# Antibody variants against glycine cleavage system H protein

A tyrosine sits on a strand of this target, in a binding site it shares with small hydrophobic residues and several acidic side chains. The target is the lipoyl-binding domain of glycine cleavage system H protein from Thermoanaerobacter sp., and the binder is an antibody Fv. Every structure and binding effect here is computed rather than measured.

Target sequence: KAYIGITDYAQHSLGNIVYIELPEVGAELSAGDVLGVVESVKAASDVYTPVDGKVLEVNNAIVDDPSLVNNDPYGSWMALVE

Starting antibody: VH: QVQLQESGPGLVKPSETLSLTCTVSGFSITRYALHWVRQAPGKGLEWLGVITANGFTSYNTPFTSRLTISVDTSKNQFSLKLSSVTAADTAVYYCARNSQFALLHWGQGTLVTVSS VL: EIVLTQSPDFQSVTPKEKVTITCRASQSIGSQLHWYQQKPDQSPKLLIKHASKLESGIPSRFSGSGSGTDFTLTINSLEAEDAATYYCQQRMSLRRTFGQGTKLEIK

Predicted complex (target, then binder):
């Protein structure tokens, strides 16, 4: 099991994040697939999974309040993958 | 099993408000981005807007002053209101839900004609 | 705004033929491009997501390629039922756009 976060997405200065899209629970992912998207009003950044696996859980807290990503990008997890 | 179904009046008079509802089943409406797309007769697809899982809306630029997308979670419905319509708004209107960041699930579409 | 320009607008094709449709974006969109098929009087149907990922249930004669600004949808060995209009769609930003469409007809 692995938690996948958004620690490497921060290469762009996108401003405040207003939308986050997470994968569906149960989705089967391969390494390099798009895991999720973080968007501002200006642009979106894809977040890729580094591993193969099935999505077991997603972090709905950051969907409900995307500003959590701006405040703690290293601590904000997106998905738990088997 | 994911299903979306558009409903509303097929005829709307110019200058009035076009109002449509999309009724959904087979998924939790609060977990997905929900889109409206339209297609004028003989023309291509035109994306209108989206409401995100957290209630944020984004509209295609020509529609920002006229379009409202909203959700009613208690009825598993989301809706579109387009104000001040003209004949140019005559189109088939589709609701759609994303899956893995693409529009996988579409309603069957409903034709709305704007005419006196 | 990101503009998607498809080529050709229309093509008359013969069954078994290899068909190629292109989509060009006005700025780089990475791999955030999806392809849809629409038959007359039907809703659009997702074929390819993320430029090259075939959606489940879509025949393997369909494939997609490209990244950045130039994208291609390929139909190897066209079938009669593939007569339809094809649209590319981008989602690089909160705003989305479709290409203008490419109509394929069977000779």
């Amino acid at each position: 099991k692995a938690y996948i976060g958004i620690t490497d997405y921060a290469q762009h200065s996108l401003g405040n994040i207003v939308y986050i899209e997470l994968p569906e629970v149960g989705a089967e992912l391969s390494a390099g697939d798009v895991l999720g998207v973080v968007e501002s009003v200006k642009a979106a950044s894809d977040v890729y999974t580094p591993v193969d696996g099935k999505v077991l859980e997603v972090n709905n807290a950051i969907v409900d309040d995307p500003s959590l990503v701006n405040n703690d990008p290293y601590g904000s997890w997106m998905a738990l993958v088997e | 099993q994911v299903q979306l179904q558009e409903s509303g009046p097929g005829l709307v008079k110019p200058s009035e408000t076009l109002s449509l509802t999309c009724t959904v089943s087979g998924f939790s409406i609060t977990r997905y981005a929900l889109h409206w797309v339209r297609q004028a007769p003989g023309k291509g697809l035109e994306w209108l807007g989206v409401i995100t899982a957290n209630g944020f809306t984004s509209y295609n630029t020509p529609f920002t002053s006229r379009l409202t997308i909203s959700v009613d979670t208690s009825k598993n419905q989301f809706s579109l209101k387009l104000s001040s319509v003209t004949a140019a708004d005559t189109a088939v209107y589709y609701c759609a839900r994303n899956s893995q960041f693409a529009l996988l699930h579409w309603g069957q579409g409903t034709l709305v004609t704007v005419s006196s | 705004e990101i503009v998607l320009t498809q080529s050709p607008d229309f093509q008359s094709v013969t069954p078994k033929e290899k068909v190629t449709i292109t989509c060009r974006a006005s700025q780089s969109i990475g791999s955030q491009l999806h392809w849809y098929q629409q038959k007359p009087d039907q809703s659009p149907k997702l074929l390819i997501k993320h430029a090259s990922k075939l959606e489940s249930g879509i025949p393997s004669r369909f494939s997609g390629s490209g990244s950045g600004t130039d994208f291609t949808l390929t139909i190897n060995s066209l079938e009669a039922e593939d007569a339809a209009t094809y649209y590319c769609q981008q989602r690089m930003s909160l705003r989305r756009t479709f290409g203008q469409g490419t109509k394929l007809e069977i000779k």

Antibody residues carry H: or L: for the heavy or light chain, while target residues, like that tyrosine, Y19, have no prefix. Numbering runs sequentially along each chain shown. Each variant is built on and compared with the baseline, the best design so far.

Variant 1. H:T52→V + L:Q32→R changes a CDR-H2 threonine resting against Y19 and a CDR-L1 glutamine that only grazes V34 and D46. The result is a large predicted gain, and both replacements enter the baseline. The valine keeps the Y19 contact, the arginine forms a salt bridge with D46, and backbone hydrogen bonds appear from H:A33 to Y19 and H:Q100 to E21, though H:R97 loses its bridge to E24. A greasier neighbor for the ring and a positive charge beside an acid could each help.

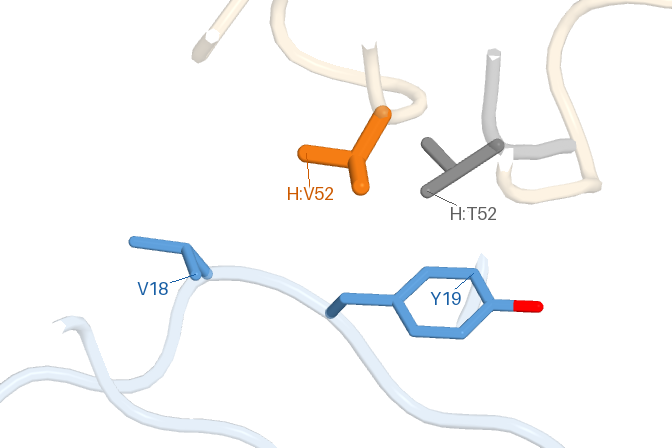
H:T52→V beside V18 and Y19, with the old side chain in gray, the new one in orange and target residues in blue. Each close-up shows one of several predicted models, with close polar atoms joined by dashes; only those that persist from model to model count as bonds in the text.

Variant 2. L:R32→Y + L:L94→G replaces that arginine, paired with D46, and a CDR-L3 leucine lying against E39. A large predicted loss follows. The antibody cannot be placed reliably on the target, so there are no new contacts to read. Losing the charge may hurt, as may a glycine that removes packing and loosens the loop.

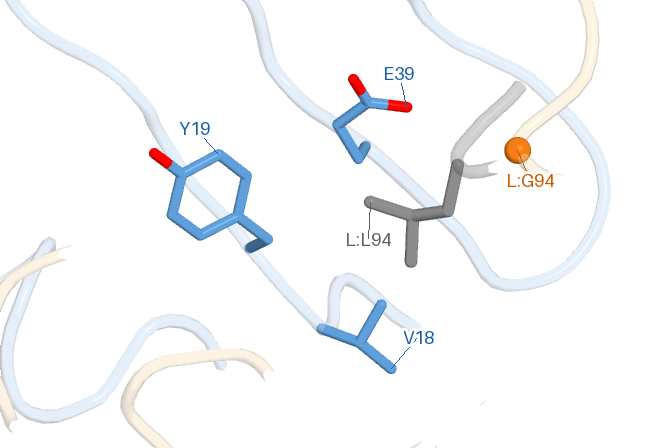
L:L94→G near V18, Y19 and E39, with the variant laid onto the baseline's pose.

Variant 3. In H:R31→W + L:R32→K, the first arginine, in CDR-H1, touches the helical residues N60 and V63 and pairs with D64, while the second pairs with D46. Predicted binding is essentially unchanged, and the baseline stays. Tryptophan covers the same helical patch, lysine leans on A44, and H:R97 regains E24. Neither original salt bridge seems indispensable, although the replacements could be offsetting each other.

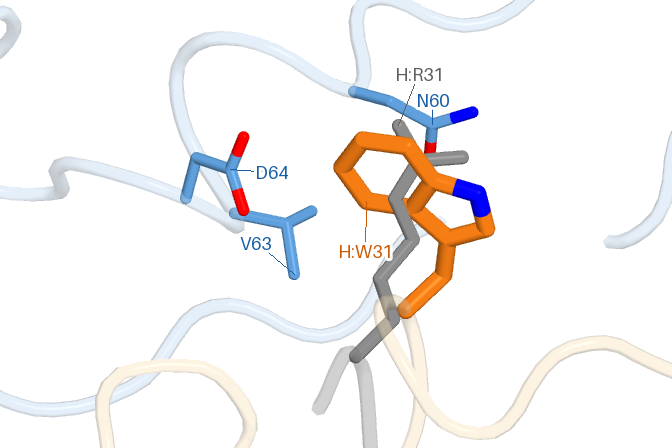
H:R31→W beside N60, V63 and D64.

Variant 4. H:R31→N + H:N98→K shortens the arginine on the helical patch and lengthens a CDR-H3 asparagine that hydrogen-bonds to E21. Together they bring a large predicted loss. H:N31 reaches only V63, and H:K98 trades E21 for contact with Y19 and a salt bridge to E39. H:A33 also loses its hydrogen bond to Y19, and H:F101 its contact with L22. A new charge pair apparently cannot make up for the disturbed fit.

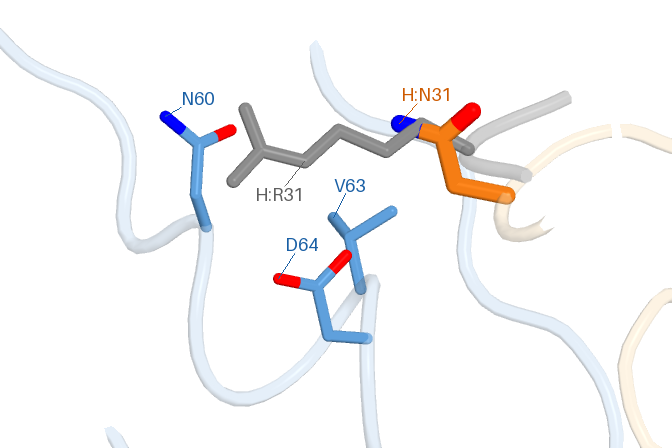
H:R31→N beside N60, V63 and D64.

Variant 5. H:A33→F + H:F101→Y alters a CDR-H1 alanine next to Y19 and the CDR-H3 phenylalanine nestled among E21, L22 and the stretch from V34 to V37. The predicted loss is large, and no trustworthy pose emerges. Crowding is a plausible cause: a ring may not fit where a methyl group meets Y19, and the added hydroxyl may find neither room nor a partner.

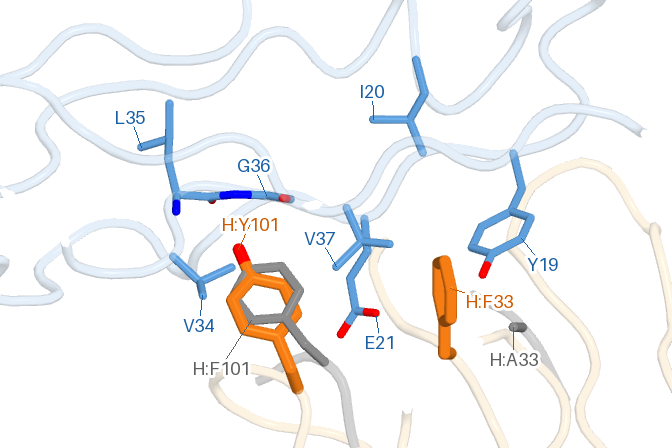
H:A33→F + H:F101→Y among Y19, E21 and V34 through V37.

Variant 6. L:H50→V + L:S93→Y swaps a CDR-L2 histidine resting on V34 and a CDR-L3 serine that brushes E39, K42, A43 and A44. This gives a predicted loss. The tyrosine settles against A43, but the valine makes no lasting target contact, and the H:A33 hydrogen bond to Y19 disappears. Valine may simply be too short to reach V34.

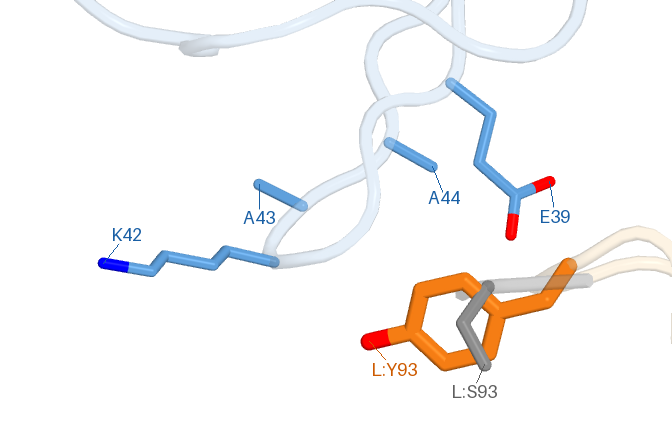
L:S93→Y near E39, K42, A43 and A44.

Variant 7. H:R31→Y + H:F56→A changes the arginine on N60, V63 and D64, along with a CDR-H2 phenylalanine covering V18 and V41. The pair produces a large predicted loss and leaves the binding geometry uncertain. Since H:31 accepts an aromatic ring in variant 3, the likelier cause is stripping the hydrophobic cover from those valines.

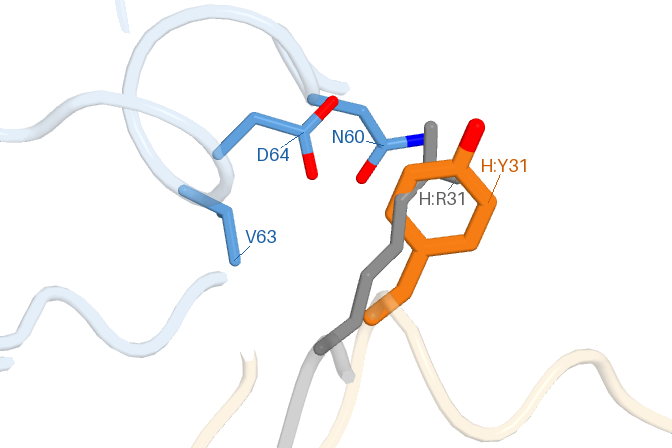
H:R31→Y beside N60, V63 and D64.

Variant 8. L:R91→H replaces a CDR-L3 arginine that forms a salt bridge with D46 in the baseline. On its own, it causes a large predicted loss, with no dependable model of the complex. Histidine is shorter and mostly uncharged at neutral pH, so it probably lacks both the reach and the charge this acidic surface favors.

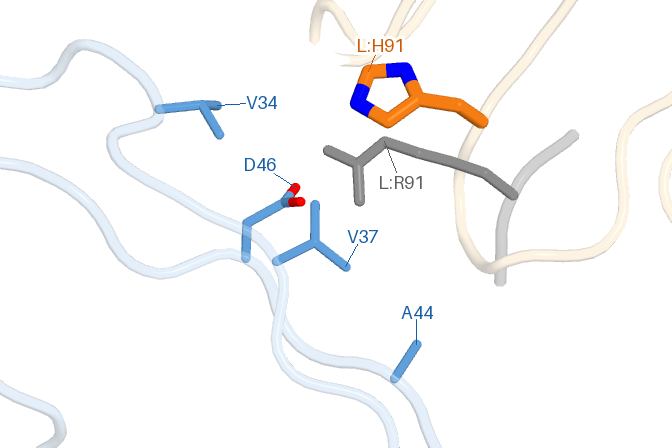
L:R91→H near V34, V37, A44 and D46.

Variant 9. L:S93→Q lengthens the serine that skims E39 and K42 through A44. It yields a predicted gain and joins the baseline. The glutamine has only fleeting contact with E39 and K42, while the H:A33 hydrogen bond to Y19 and the L:L94 contact with E39 drop away. The contacts do not explain this improvement.

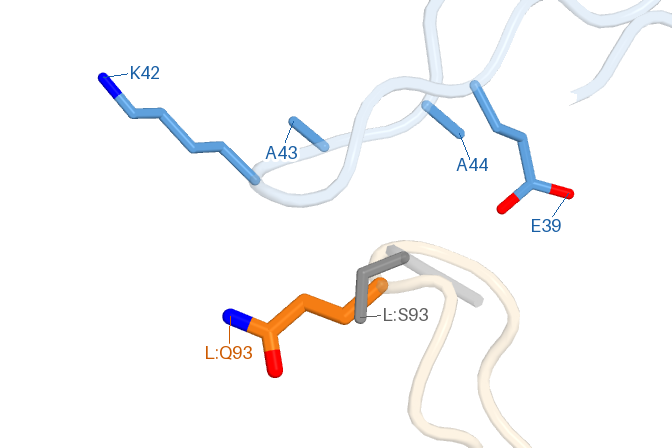
L:S93→Q near E39, K42, A43 and A44.

Variant 10. H:S99→F + H:Q100→L changes neighbors in CDR-H3: a serine hydrogen-bonded to E24 and a glutamine with a backbone hydrogen bond to E21. The outcome is a predicted loss. Leucine keeps the backbone bond and touches P23, but phenylalanine merely rests against E24, and H:F101 slips off L22. The E24 carboxylate probably prefers a hydroxyl partner to a nonpolar ring.

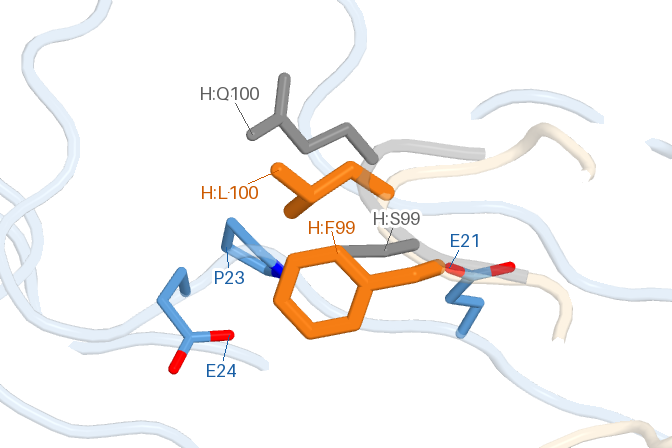
H:S99→F + H:Q100→L beside E21, P23 and E24.

Variant 11. H:S99→D + H:F101→L replaces the serine bonded to E24 and the phenylalanine spanning E21, L22 and V34 through V37. There is a large predicted loss, and the pose is unresolved. Aspartate would likely repel E24, and leucine may fill the ring's broad, flat space poorly. Either could be responsible.

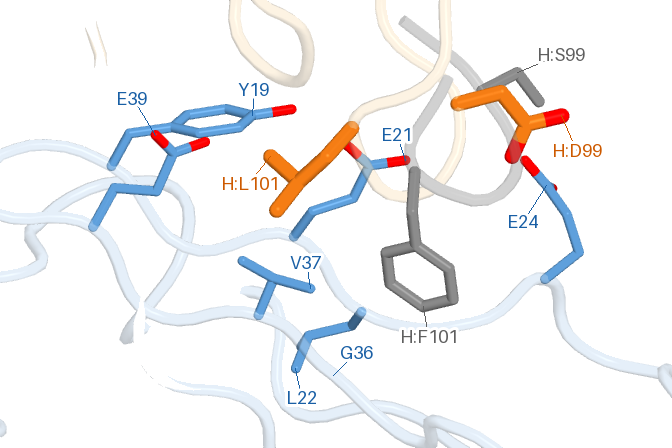
H:S99→D + H:F101→L near E21, L22, E24 and V37, with the variant laid onto the baseline's pose.

Variant 12. H:F56→L + H:S99→D combines the same change beside E24 with a smaller side chain over V18 and V41. Again the predicted loss is large, with no reliable placement. The shared aspartate is a natural suspect, but it is never tested alone, and both variants that remove the H:F56 ring also fare badly.

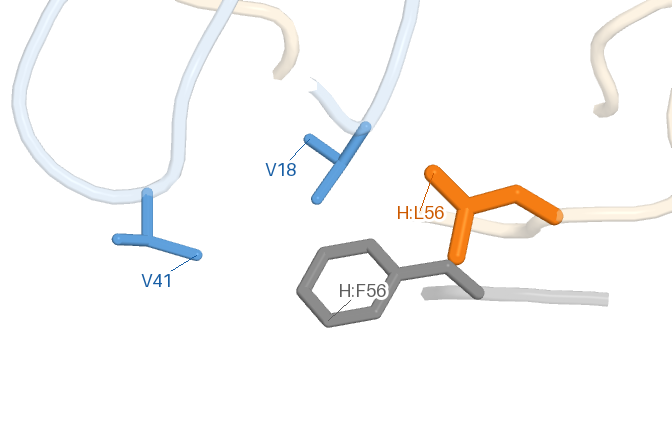
H:F56→L beside V18 and V41.

Variant 13. L:R32→L + L:Q93→T replaces the arginine, which now holds both D46 and the backbone of A44, and the glutamine grazing E39 and K42. A large predicted loss results. Leucine only leans on A44, threonine hardly reaches K42, and H:S99 lets go of E24, despite added contacts elsewhere with V18, Y19 and V37. Given that lysine is tolerated in variant 3, positive charge at L:32 may matter more than a particular salt bridge.

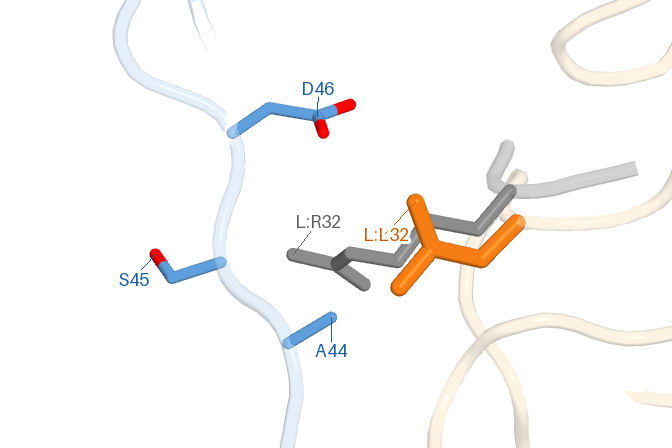
L:R32→L beside A44, S45 and D46.

Variant 14. H:A33→Y + H:F101→H changes the alanine against Y19 and the phenylalanine over E21, L22 and V34 through V37. This amounts to a large predicted loss. Tyrosine keeps Y19 and hydrogen-bonds to E39, and histidine adds a hydrogen bond to E21. However, the histidine misses L22, V34, L35 and G36, and H:S99 loses E24. New polar contacts seem a poor exchange for that hydrophobic packing, though bulk at H:33 may contribute.

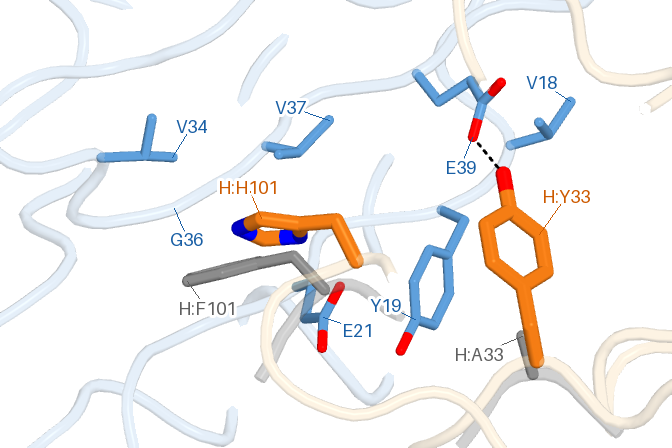
H:A33→Y + H:F101→H among Y19, E21, V34, V37 and E39.

Variant 15. H:A53→P + H:L103→I alters a CDR-H2 alanine at the fringe of V63 and D64 and a CDR-H3 leucine with no persistent target contact. The pair delivers a predicted gain and is kept. Proline sits against Y19 and V63, H:R31 gives up V63, and H:F101 extends to P23. The proline may fill a gap and stiffen its loop, while the isoleucine, still without steady contact, could act indirectly.

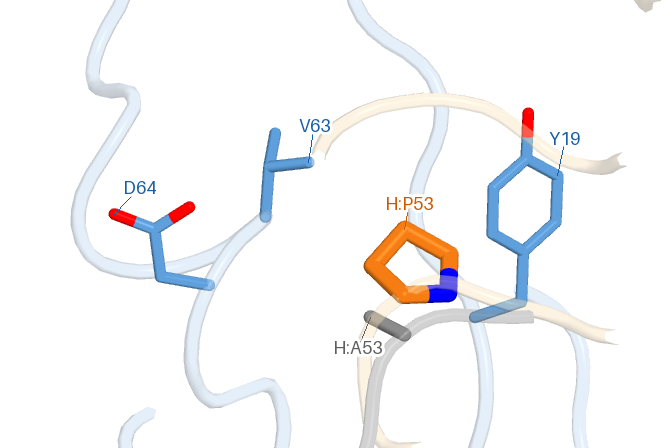
H:A53→P beside Y19, V63 and D64.

Variant 15 is the best design overall, with a large predicted gain over the start. It carries H:T52→V + H:A53→P + H:L103→I + L:Q32→R + L:S93→Q.

Final antibody: VH: QVQLQESGPGLVKPSETLSLTCTVSGFSITRYALHWVRQAPGKGLEWLGVIVPNGFTSYNTPFTSRLTISVDTSKNQFSLKLSSVTAADTAVYYCARNSQFAILHWGQGTLVTVSS VL: EIVLTQSPDFQSVTPKEKVTITCRASQSIGSRLHWYQQKPDQSPKLLIKHASKLESGIPSRFSGSGSGTDFTLTINSLEAEDAATYYCQQRMQLRRTFGQGTKLEIK

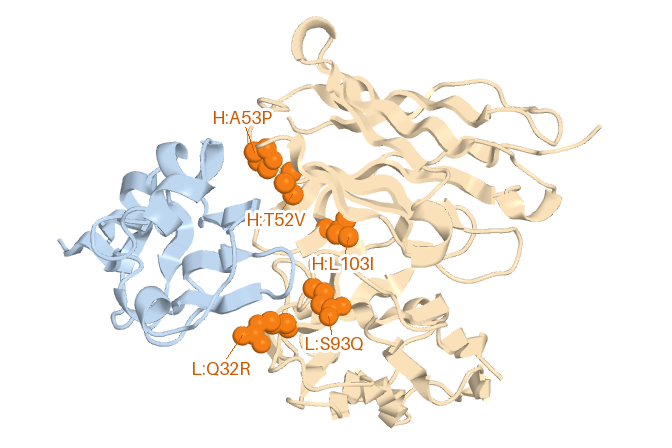
The whole final complex, with the target in pale blue, the antibody in pale orange and side chains that differ from the start as orange spheres.

What does this target want from a binder? The predictions favor snug hydrophobic packing: phenylalanine at H:101 across L22 and V34 through V37, another at H:56 over V18 and V41, and compact alanine, valine and proline at H:33, H:52 and H:53 around Y19. Histidine at L:50 adds cover for V34.

For the acidic residues, they favor positive charges and small hydrogen-bond donors. L:R91 and L:R32 meet D46, while H:N98 and H:S99 serve E21 and E24. L:K53 and L:R96 pair with D33 and E39, though neither is varied. H:31 appears to accept arginine or tryptophan on the helical patch, and L:93 favors glutamine over serine.

Most replacements come in pairs, so only the preferences at L:91 and L:93 are isolated. With that caution, the predictions argue against removing positive charge near D46, enlarging H:33, placing an acid or a nonpolar ring beside E24, or giving up either phenylalanine, even for extra hydrogen bonds.